Mutating a minibinder against a Colwellia PDZ domain-containing protein

The surface covered by the binder took in several strands, a loop bearing two phenylalanines and a lysine-bearing helix. It belonged to a PDZ domain-containing protein from an unclassified Colwellia, and the binder was a three-helix protein of 92 residues. All structures and outcomes here were computed, and none was confirmed by experiment.

Target sequence: MQYRKKLVILLFVLFSVNSFAGDKKIKIGVTWDYTASGFFSPEVDELIVNKVIANSPAEKAGLKVGDKVLSLEGCNIPGCPASKVKGYLKSDSGTELHLVIENNKGVVENLMITVG

Starting binder sequence: SELEELKEEYREKIENFAEMVAEEIEESEEEDEELILMKEKFKIFKRHFEKFLNAKSEEEMEKELAELMKIDQILENILFARLNKEAFENNQ

Modelled complex:
Amino acid sequence: MQYRKKLVILLFVLFSVNSFAGDKKIKIGVTWDYTASGFFSPEVDELIVNKVIANSPAEKAGLKVGDKVLSLEGCNIPGCPASKVKGYLKSDSGTELHLVIENNKGVVENLMITVG
Amino acid sequence: SELEELKEEYREKIENFAEMVAEEIEESEEEDEELILMKEKFKIFKRHFEKFLNAKSEEEMEKELAELMKIDQILENILFARLNKEAFENNQ
Repeated sequence: MQYRKKLVILLFVLFSVNSFAGDKKIKIGVTWDYTASGFFSPEVDELIVNKVIANSPAEKAGLKVGDKVLSLEGCNIPGCPASKVKGYLKSDSGTELHLVIENNKGVVENLMITVG
Repeated sequence: SELEELKEEYREKIENFAEMVAEEIEESEEEDEELILMKEKFKIFKRHFEKFLNAKSEEEMEKELAELMKIDQILENILFARLNKEAFENNQ
């Protein structure tokens, strides 16, 4: 009996997965869609989640693509200065960031991201 | 004077913005094309800010302010793009 079941499975893929364990933590793990108004000291009009990195602090906190930020550390959007938003998003590891968001169903949620 | 009062409306805002740009440049560890552009535009920005502060007429002040506003938009776009870039590049 002749069996042609020589399936060459390229195990190289499994090997590649193990090669990229990073030694730095992802701080938040979000890219933003952002609009602002004004010169020199602009105020943020909208801050919306564009991408969430898998296994990031943002994902663990429950942040989803399309979530609209209504408040960051008590700074309301629209209106929060862009400098404050940038500063909060660059917070040191261990900082607890309190967000109020509106999800894609219009439900307002309170989330907390612990910066990694 | 009345000219100096008009300058004061913008002085603190422009100074605070300039500090934010300078901090981003200082904190950057790698020199990429965005950082090179940001340094170049910030140098021009600082030159126009000096001229704005030293303006002797409302016309001269407004001319310099218009230049500062153009460069501000470029620098703001770079600053935000770098924030998003950091979200992807911390996975070493």

At the start, side chains from all three binder helices surrounded target F40, while helix 3 continued past target Y34 toward the strands. Each design was made from, and compared with, the best so far, called the current lead. Target residues are labelled as such; all others are the binder's.

Design 1. L65R/M69F/E76M/F80V altered four residues of helix 3. L65 had packed on target F40, M69 on target F39 and F40, E76 on target P42 and F80 on target Y34. The predicted verdict was a large loss. No reliable pose emerged. Placing a charge against target F40 may have been costly, but the four mutations could not be separated.

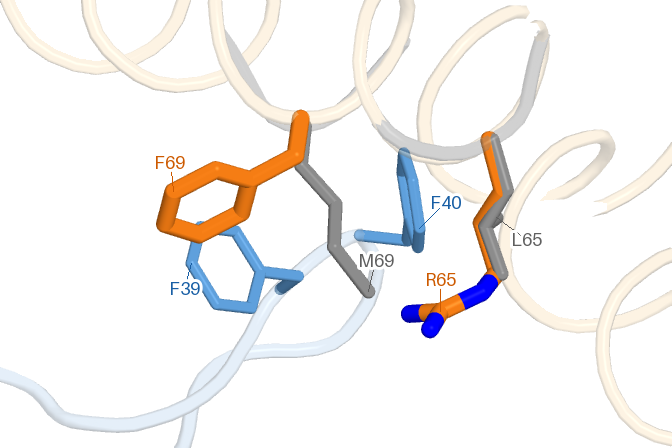
M69F and L65R laid onto the earlier pose near target F39 and F40, with old side chains gray, new ones orange and target residues blue. The close-ups each come from a single predicted structure, whose polar contacts are dashed; a bond that most other predictions lack is treated as absent in the text.

Design 2. L68V/D72H replaced L68, which touched target F40, and D72, which lay against target F39 and F40 and hydrogen-bonded to the latter's backbone. Predicted binding was greatly weakened. The model found no convincing pose; valine may have been too short, or histidine too bulky beside the loop.

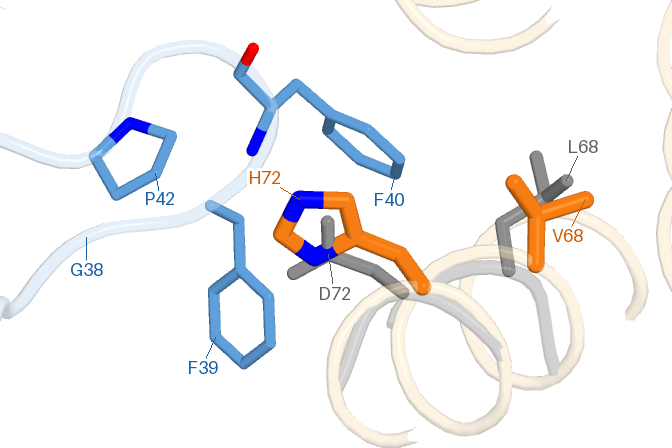
D72H and L68V with target G38, F39, F40 and P42.

Design 3. Q73I/E76Q changed the helix 3 residues resting on target F39 and P42, respectively. In this binder, the pair boosted predicted binding and gave a new current lead. Both contacts persisted, and Q76 added a hydrogen bond to the backbone of target G38, although L83 left target L89. An amide can donate such a bond where a carboxylate cannot, and isoleucine suits an aromatic neighbor, so either may have helped.

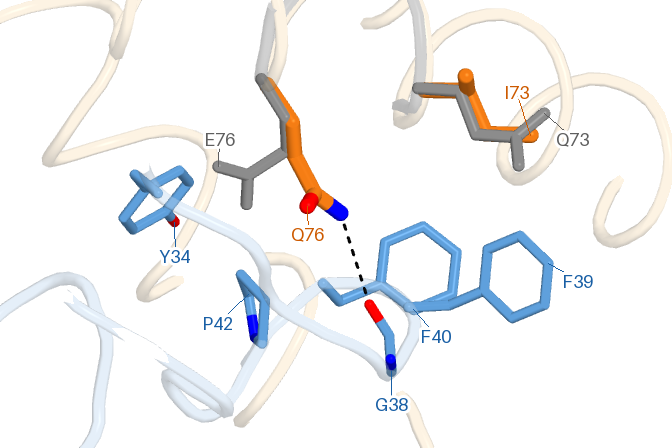
E76Q and Q73I with target Y34, G38, F39 and P42.

Design 4. D72L/N91M removed the aspartate bonded to the backbone of target F40 and an asparagine that packed on target I53. Engineered into the current lead, these mutations greatly loosened modelled binding. No dependable pose remained. Leucine may have crowded the loop, though a contribution from M91 could not be excluded.

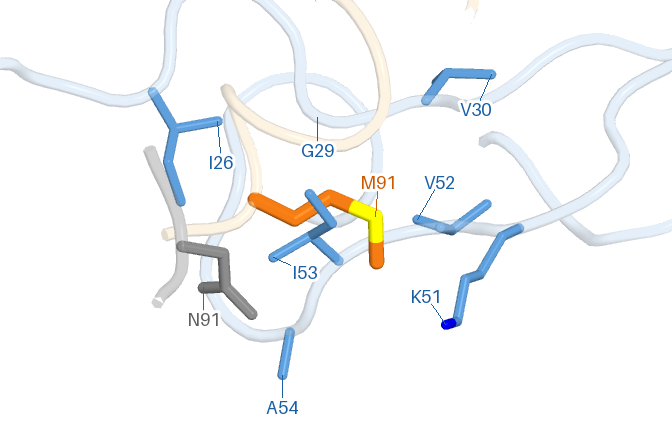
N91M laid onto the earlier pose near target I26, K51 and I53.

Design 5. M69E put an acid in place of a methionine lying against target F39 and F40. The binder was predicted to be comparable to the current lead, which was retained. E69 touched both rings, Q76 lost its bond to target G38, and L83 and F88 gained packing on target L89 and I53. Position 69 was probably exposed enough for glutamate's methylenes to pack while its charge stayed in water.

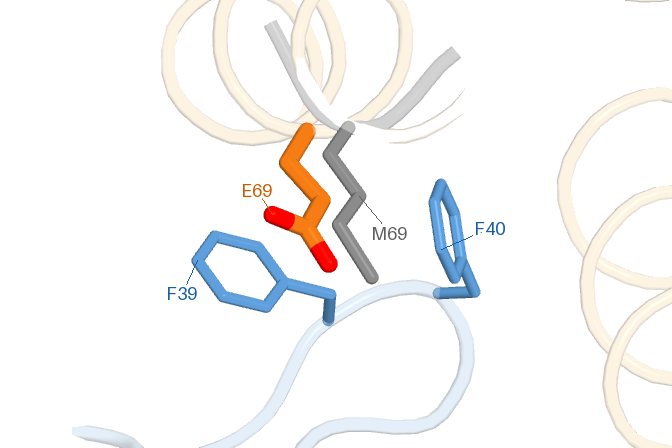
M69E with target F39 and F40.

Design 6. D72M changed only the aspartate that touched target F39 and F40 and bonded to the loop backbone. According to the model, it likely diminished binding severely. No pose could be assigned with confidence. Position 72 was therefore sensitive on its own, whether to extra length or to loss of the hydrogen bond.

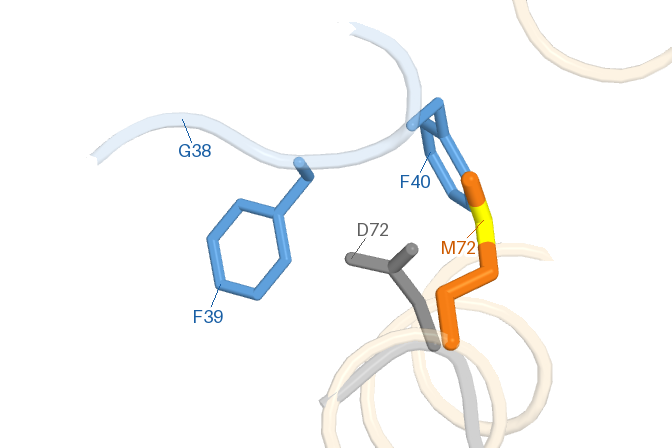
D72M laid onto the earlier pose beside target G38, F39 and F40.

Design 7. F17G/E27Q/F45I/F88E spanned all three helices. F17 and F45 had packed on target F40, E27 had formed a salt bridge with target K90, and F88 had grazed target T31 and K51. The computed verdict was a heavy loss. The complex had no trustworthy pose. Stripping two rings from around target F40 was a plausible cause, especially as glycine also destabilizes helices, but no mutation was isolated.

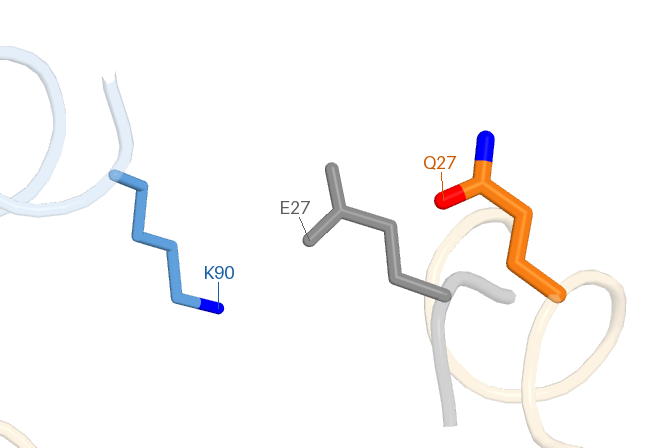
E27Q laid onto the earlier pose near target K90.

Design 8. D72E added one methylene to the aspartate beside target F39 and F40, preserving its charge. Predicted binding fell far below that of the current lead. E72 kept the packing and the backbone hydrogen bond, but the binder shifted and Q76 lost target G38 and P42. The longer side chain apparently fitted only by displacing the binder, which pointed to a size limit.

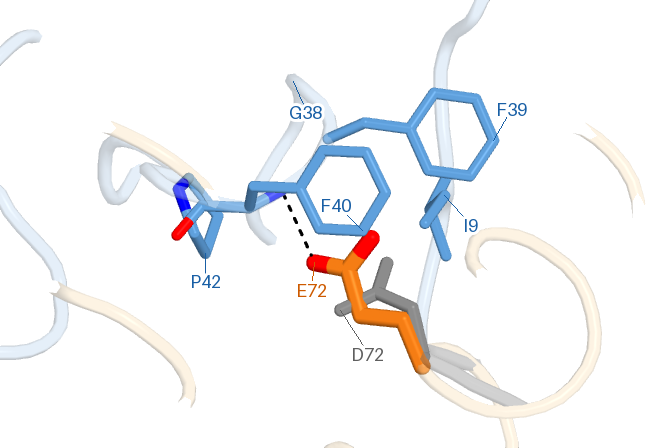
D72E with target G38, F39, F40 and P42, the old binder laid onto the new pose.

Design 9. D72L/N91F placed hydrophobic residues where D72 had met target F39 and F40 and N91 had met target I53. In this binder, they sharply reduced predicted binding. No credible pose was found. The leucine shared with design 4 was the likelier cause, although both designs also enlarged residue 91.

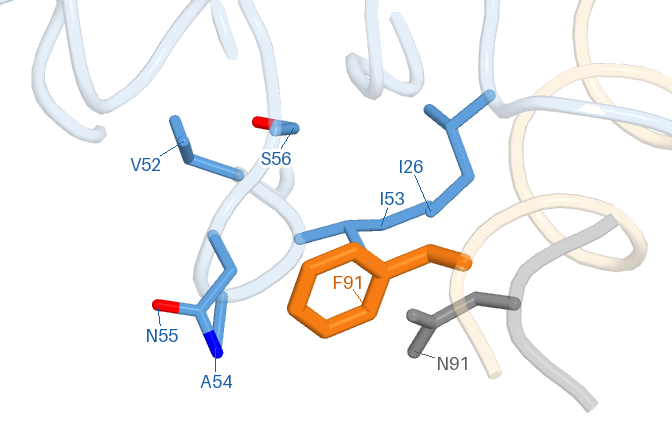
N91F laid onto the earlier pose near target I26, I53 and S56.

Design 10. A66I/D72N replaced an alanine with no steady target contact and the aspartate bonded to target F40. Introduced into the current lead, the mutations preserved modelled binding and were not carried forward. I66 made no lasting contact, while N72 reproduced the aspartate's packing and hydrogen bond. Asparagine is nearly the same size, suggesting that fit mattered more here than charge.

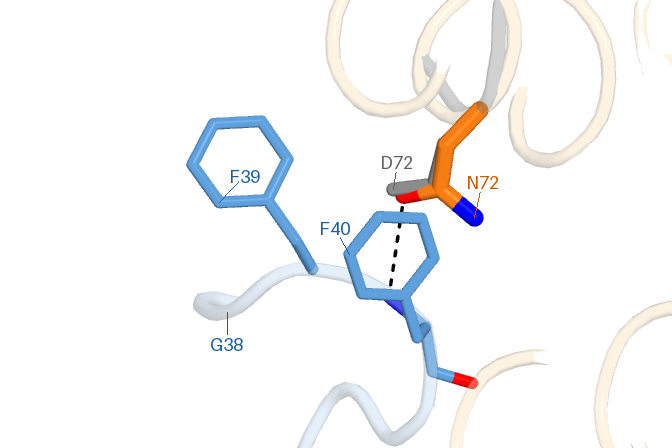
D72N with target G38, F39 and F40, the old binder laid onto the new pose.

Design 11. L68M/F80V/N91V changed residues that packed on target F40, Y34 and I53, respectively. The resulting binder was predicted to be weaker than the current lead. M68 and V80 kept their partners, and V91 moved to target K25 and I26. Valine probably covered target Y34 less well than phenylalanine had, but the contacts did not single out a cause.

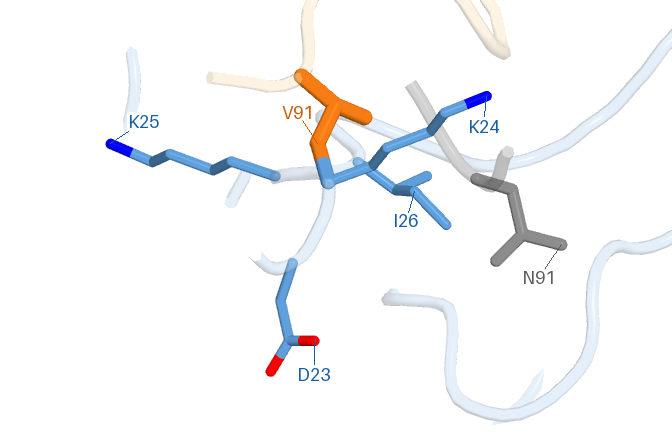
N91V with target K24, K25 and I26, the old binder laid onto the new pose.

Design 12. I73R/Q76L replaced the isoleucine on target F39 and the glutamine that touched target P42 and bonded to target G38. By the model's account, the pair likely enhanced binding, and it was carried forward. R73 packed on target F39 and took over the bond to the target G38 backbone, while L76 touched target Y34 and P42. N77 also gained a hydrogen bond to target Y34. The two positions had seemingly traded roles, with a long donor reaching the backbone and leucine supplying nonpolar contact.

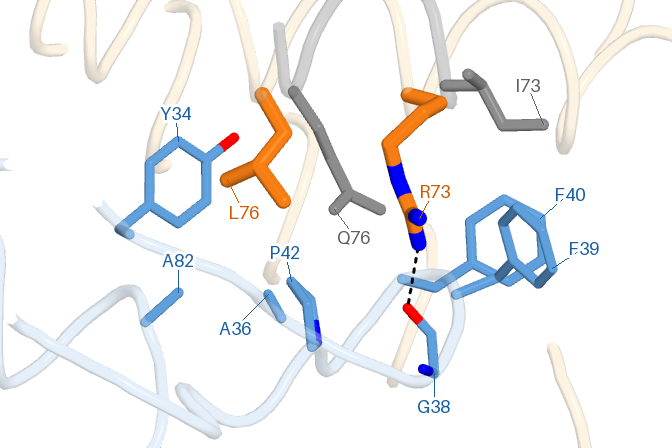
Q76L and I73R with target Y34, G38, F39 and P42.

Design 13. E23A/E27D altered two glutamates in helix 1: E23 had no steady target contact, and E27 only brushed target K90. The predicted verdict was neutral, so the current lead stood. Neither new residue held a contact, suggesting that these peripheral positions contributed little.

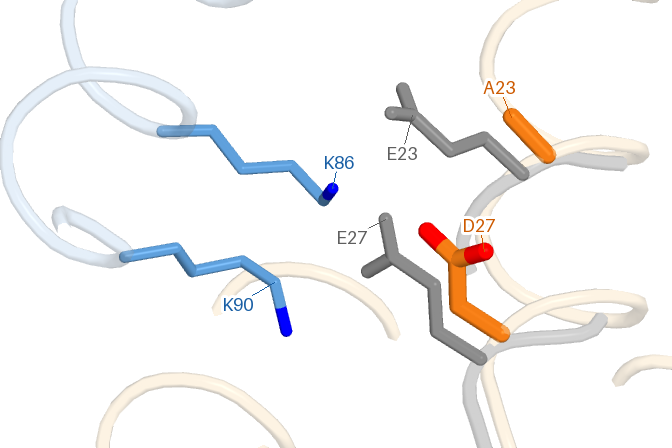
E27D and E23A with target K86 and K90.

Design 14. A87T enlarged an alanine near the end of helix 3 that had only skimmed target I26, G29, V30, T31 and I53. Predicted binding improved, and this design became the current lead. T87 packed on target I28 and L89, hydrogen-bonded to target W32 and the backbone of target V30, and formed main-chain bonds with target G29 and V30. Threonine's methyl and hydroxyl groups probably suited a site offering both nonpolar surface and polar backbone.

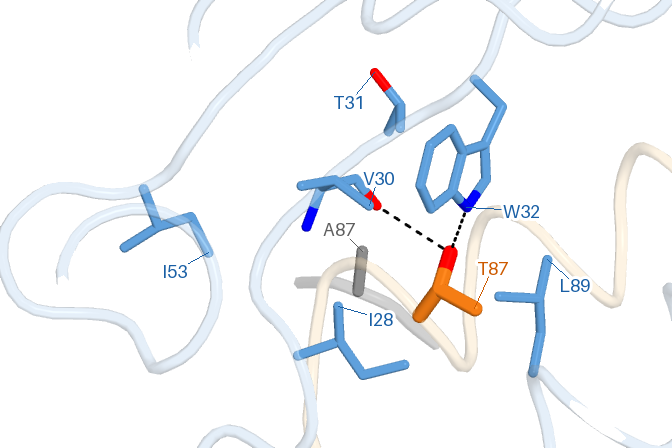
A87T with target I28, V30, T31, W32 and L89.

Design 15. M20W/E34T/D72A/N90A combined four mutations. M20 had packed on target S83 and K86, E34 had no steady contact, D72 still bonded to target F40, and N90 lightly touched target K24 through K27. In this binder, the set raised predicted affinity, and all four were kept. W20 extended its packing to target A82, A90 rested on target I26, and T34 remained away from the target. A72 touched target F39 and F40 without the hydrogen bond, which was thus dispensable in this setting. Tryptophan's broad ring and alanine's small size may both have improved the fit, but neither was tested alone.

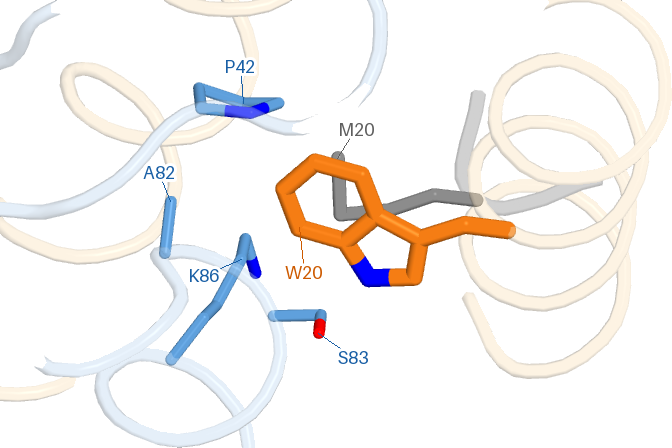
M20W with target P42, A82, S83 and K86.

Design 16. R73F/L76V replaced the arginine that packed on target F39 and now bonded to the backbone of target A36 and G38, along with the leucine on target P42. Built into the current lead, the mutations greatly loosened computed binding. F73 made no steady contact, V76 still touched target P42, and W20 lost target K86. Phenylalanine could not replace arginine's hydrogen bonds, and the shorter valine may have added to the cost.

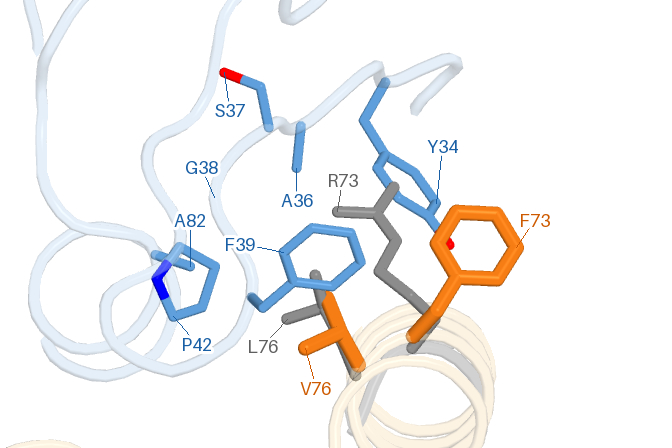
L76V and R73F with target A36, G38, F39 and P42.

Design 17. F80K/E86Y/F88M changed three residues of helix 3. F80 had packed on target Y34, A82 and V85, E86 on target K90, and F88 on target V30, T31, K51 and I53. This binder was predicted to be weaker than the current lead. K80 packed on target Y34 and bonded to its backbone but lost target A82 and V85, Y86 added target K27, and M88 lost target V30. New backbone bonds elsewhere did not compensate, perhaps because lysine suited the nonpolar patch at position 80 poorly.

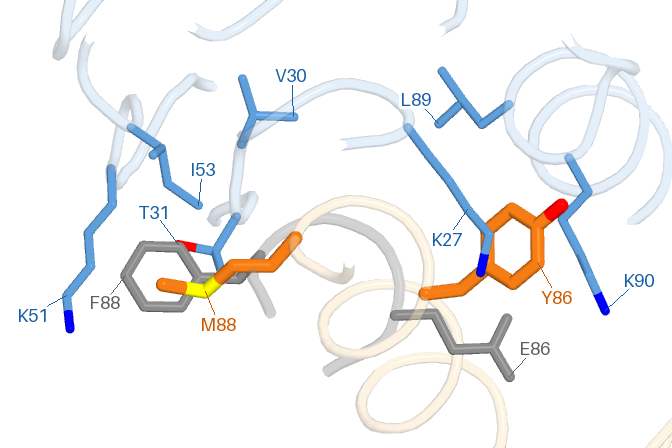
F88M and E86Y with target K27, V30, T31, K51, I53 and K90.

Design 18. K13Q/I14M/A90M/N91Y altered both ends of the binder. K13 had grazed target F40 and S41, I14 had packed on target F40, A90 had rested on target I26, and N91 had brushed target K24, K25 and K27. The model suggested no real effect on binding, and the current lead stayed. Q13 and M14 behaved like their predecessors, M90 lost its contact, and Y91 packed on target K27. Methionine apparently served as well as isoleucine, and the changes at the C-terminus may have offset each other.

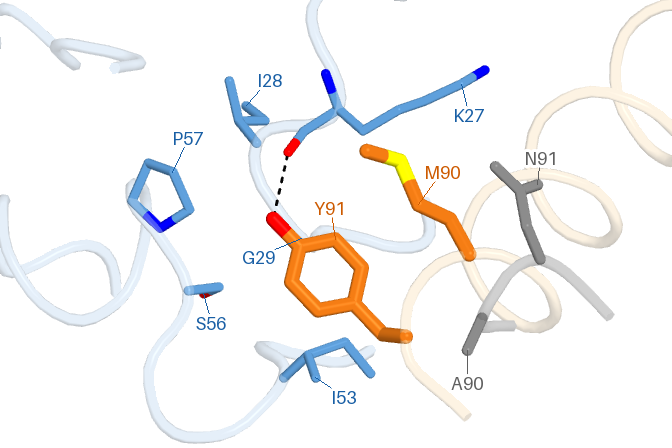
N91Y and A90M with target K27, I28, G29 and I53, the old binder laid onto the new pose.

Design 19. K13D/S28A/F88E replaced K13, at the margin of target F40 and S41, the loop residue S28, which had no steady contact, and F88, which lay on target V30, T31, K51 and I53. The predicted verdict was a gain, and the mutations were retained. D13 and A28 made no new contacts, whereas E88 kept target T31 and formed a salt bridge with target K51. That pairing was a plausible source of the gain, as was a more negative binder facing a lysine-rich surface. F88E had also appeared in design 7, where the accompanying mutations or the different background may have masked any benefit.

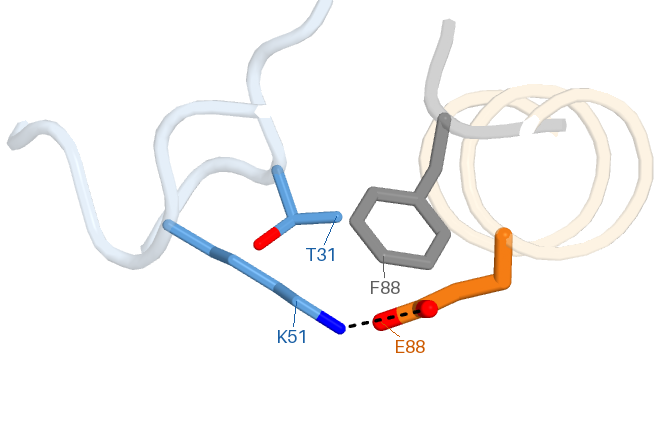
F88E with target T31 and K51, the old binder laid onto the new pose.

Design 19 was the best overall, with a confidently modelled interface and predicted binding far better than at the start. It carried K13D/M20W/S28A/E34T/D72A/Q73R/E76L/A87T/F88E/N90A.

Final binder sequence: SELEELKEEYREDIENFAEWVAEEIEEAEEEDETLILMKEKFKIFKRHFEKFLNAKSEEEMEKELAELMKIARILLNILFARLNKETEEANQ

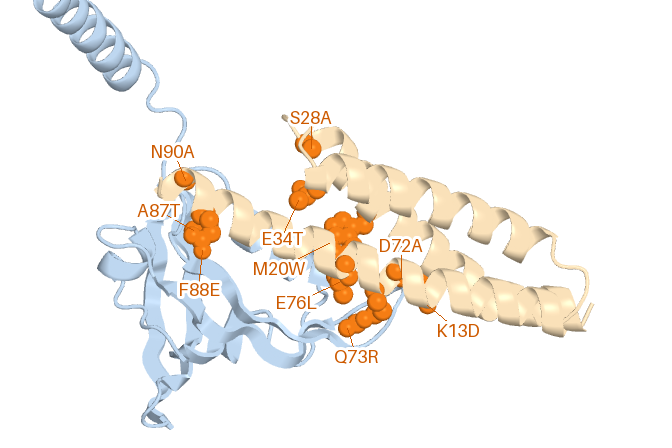
The final complex, with the target pale blue, the binder pale orange and side chains that differ from the start shown as orange spheres.

The predictions favored a hydrophobic enclosure for target F40, built from binder I14, F17, F45, L65 and L68, with M69 at a more tolerant edge. Position 72 needed a compact side chain: aspartate, asparagine and alanine were accommodated. Beside it, the preferred pair was arginine at 73, bonding to the target loop backbone, and leucine at 76, on target P42. The best design placed aromatic rings at 80, against target Y34, A82 and V85, and at 20, against the target helix. At the strands, the predictions favored threonine at 87 for packing and hydrogen bonding, and acids at 24, 86 and 88 met target K86, K90 and K51, respectively.

The clearest thing to avoid was a longer or bulkier residue at 72, where methionine and glutamate each caused a large predicted loss alone. Combined mutations also argued, less directly, against thinning the enclosure of target F40, replacing F80 with valine or lysine, or exchanging R73 and L76 for phenylalanine and valine.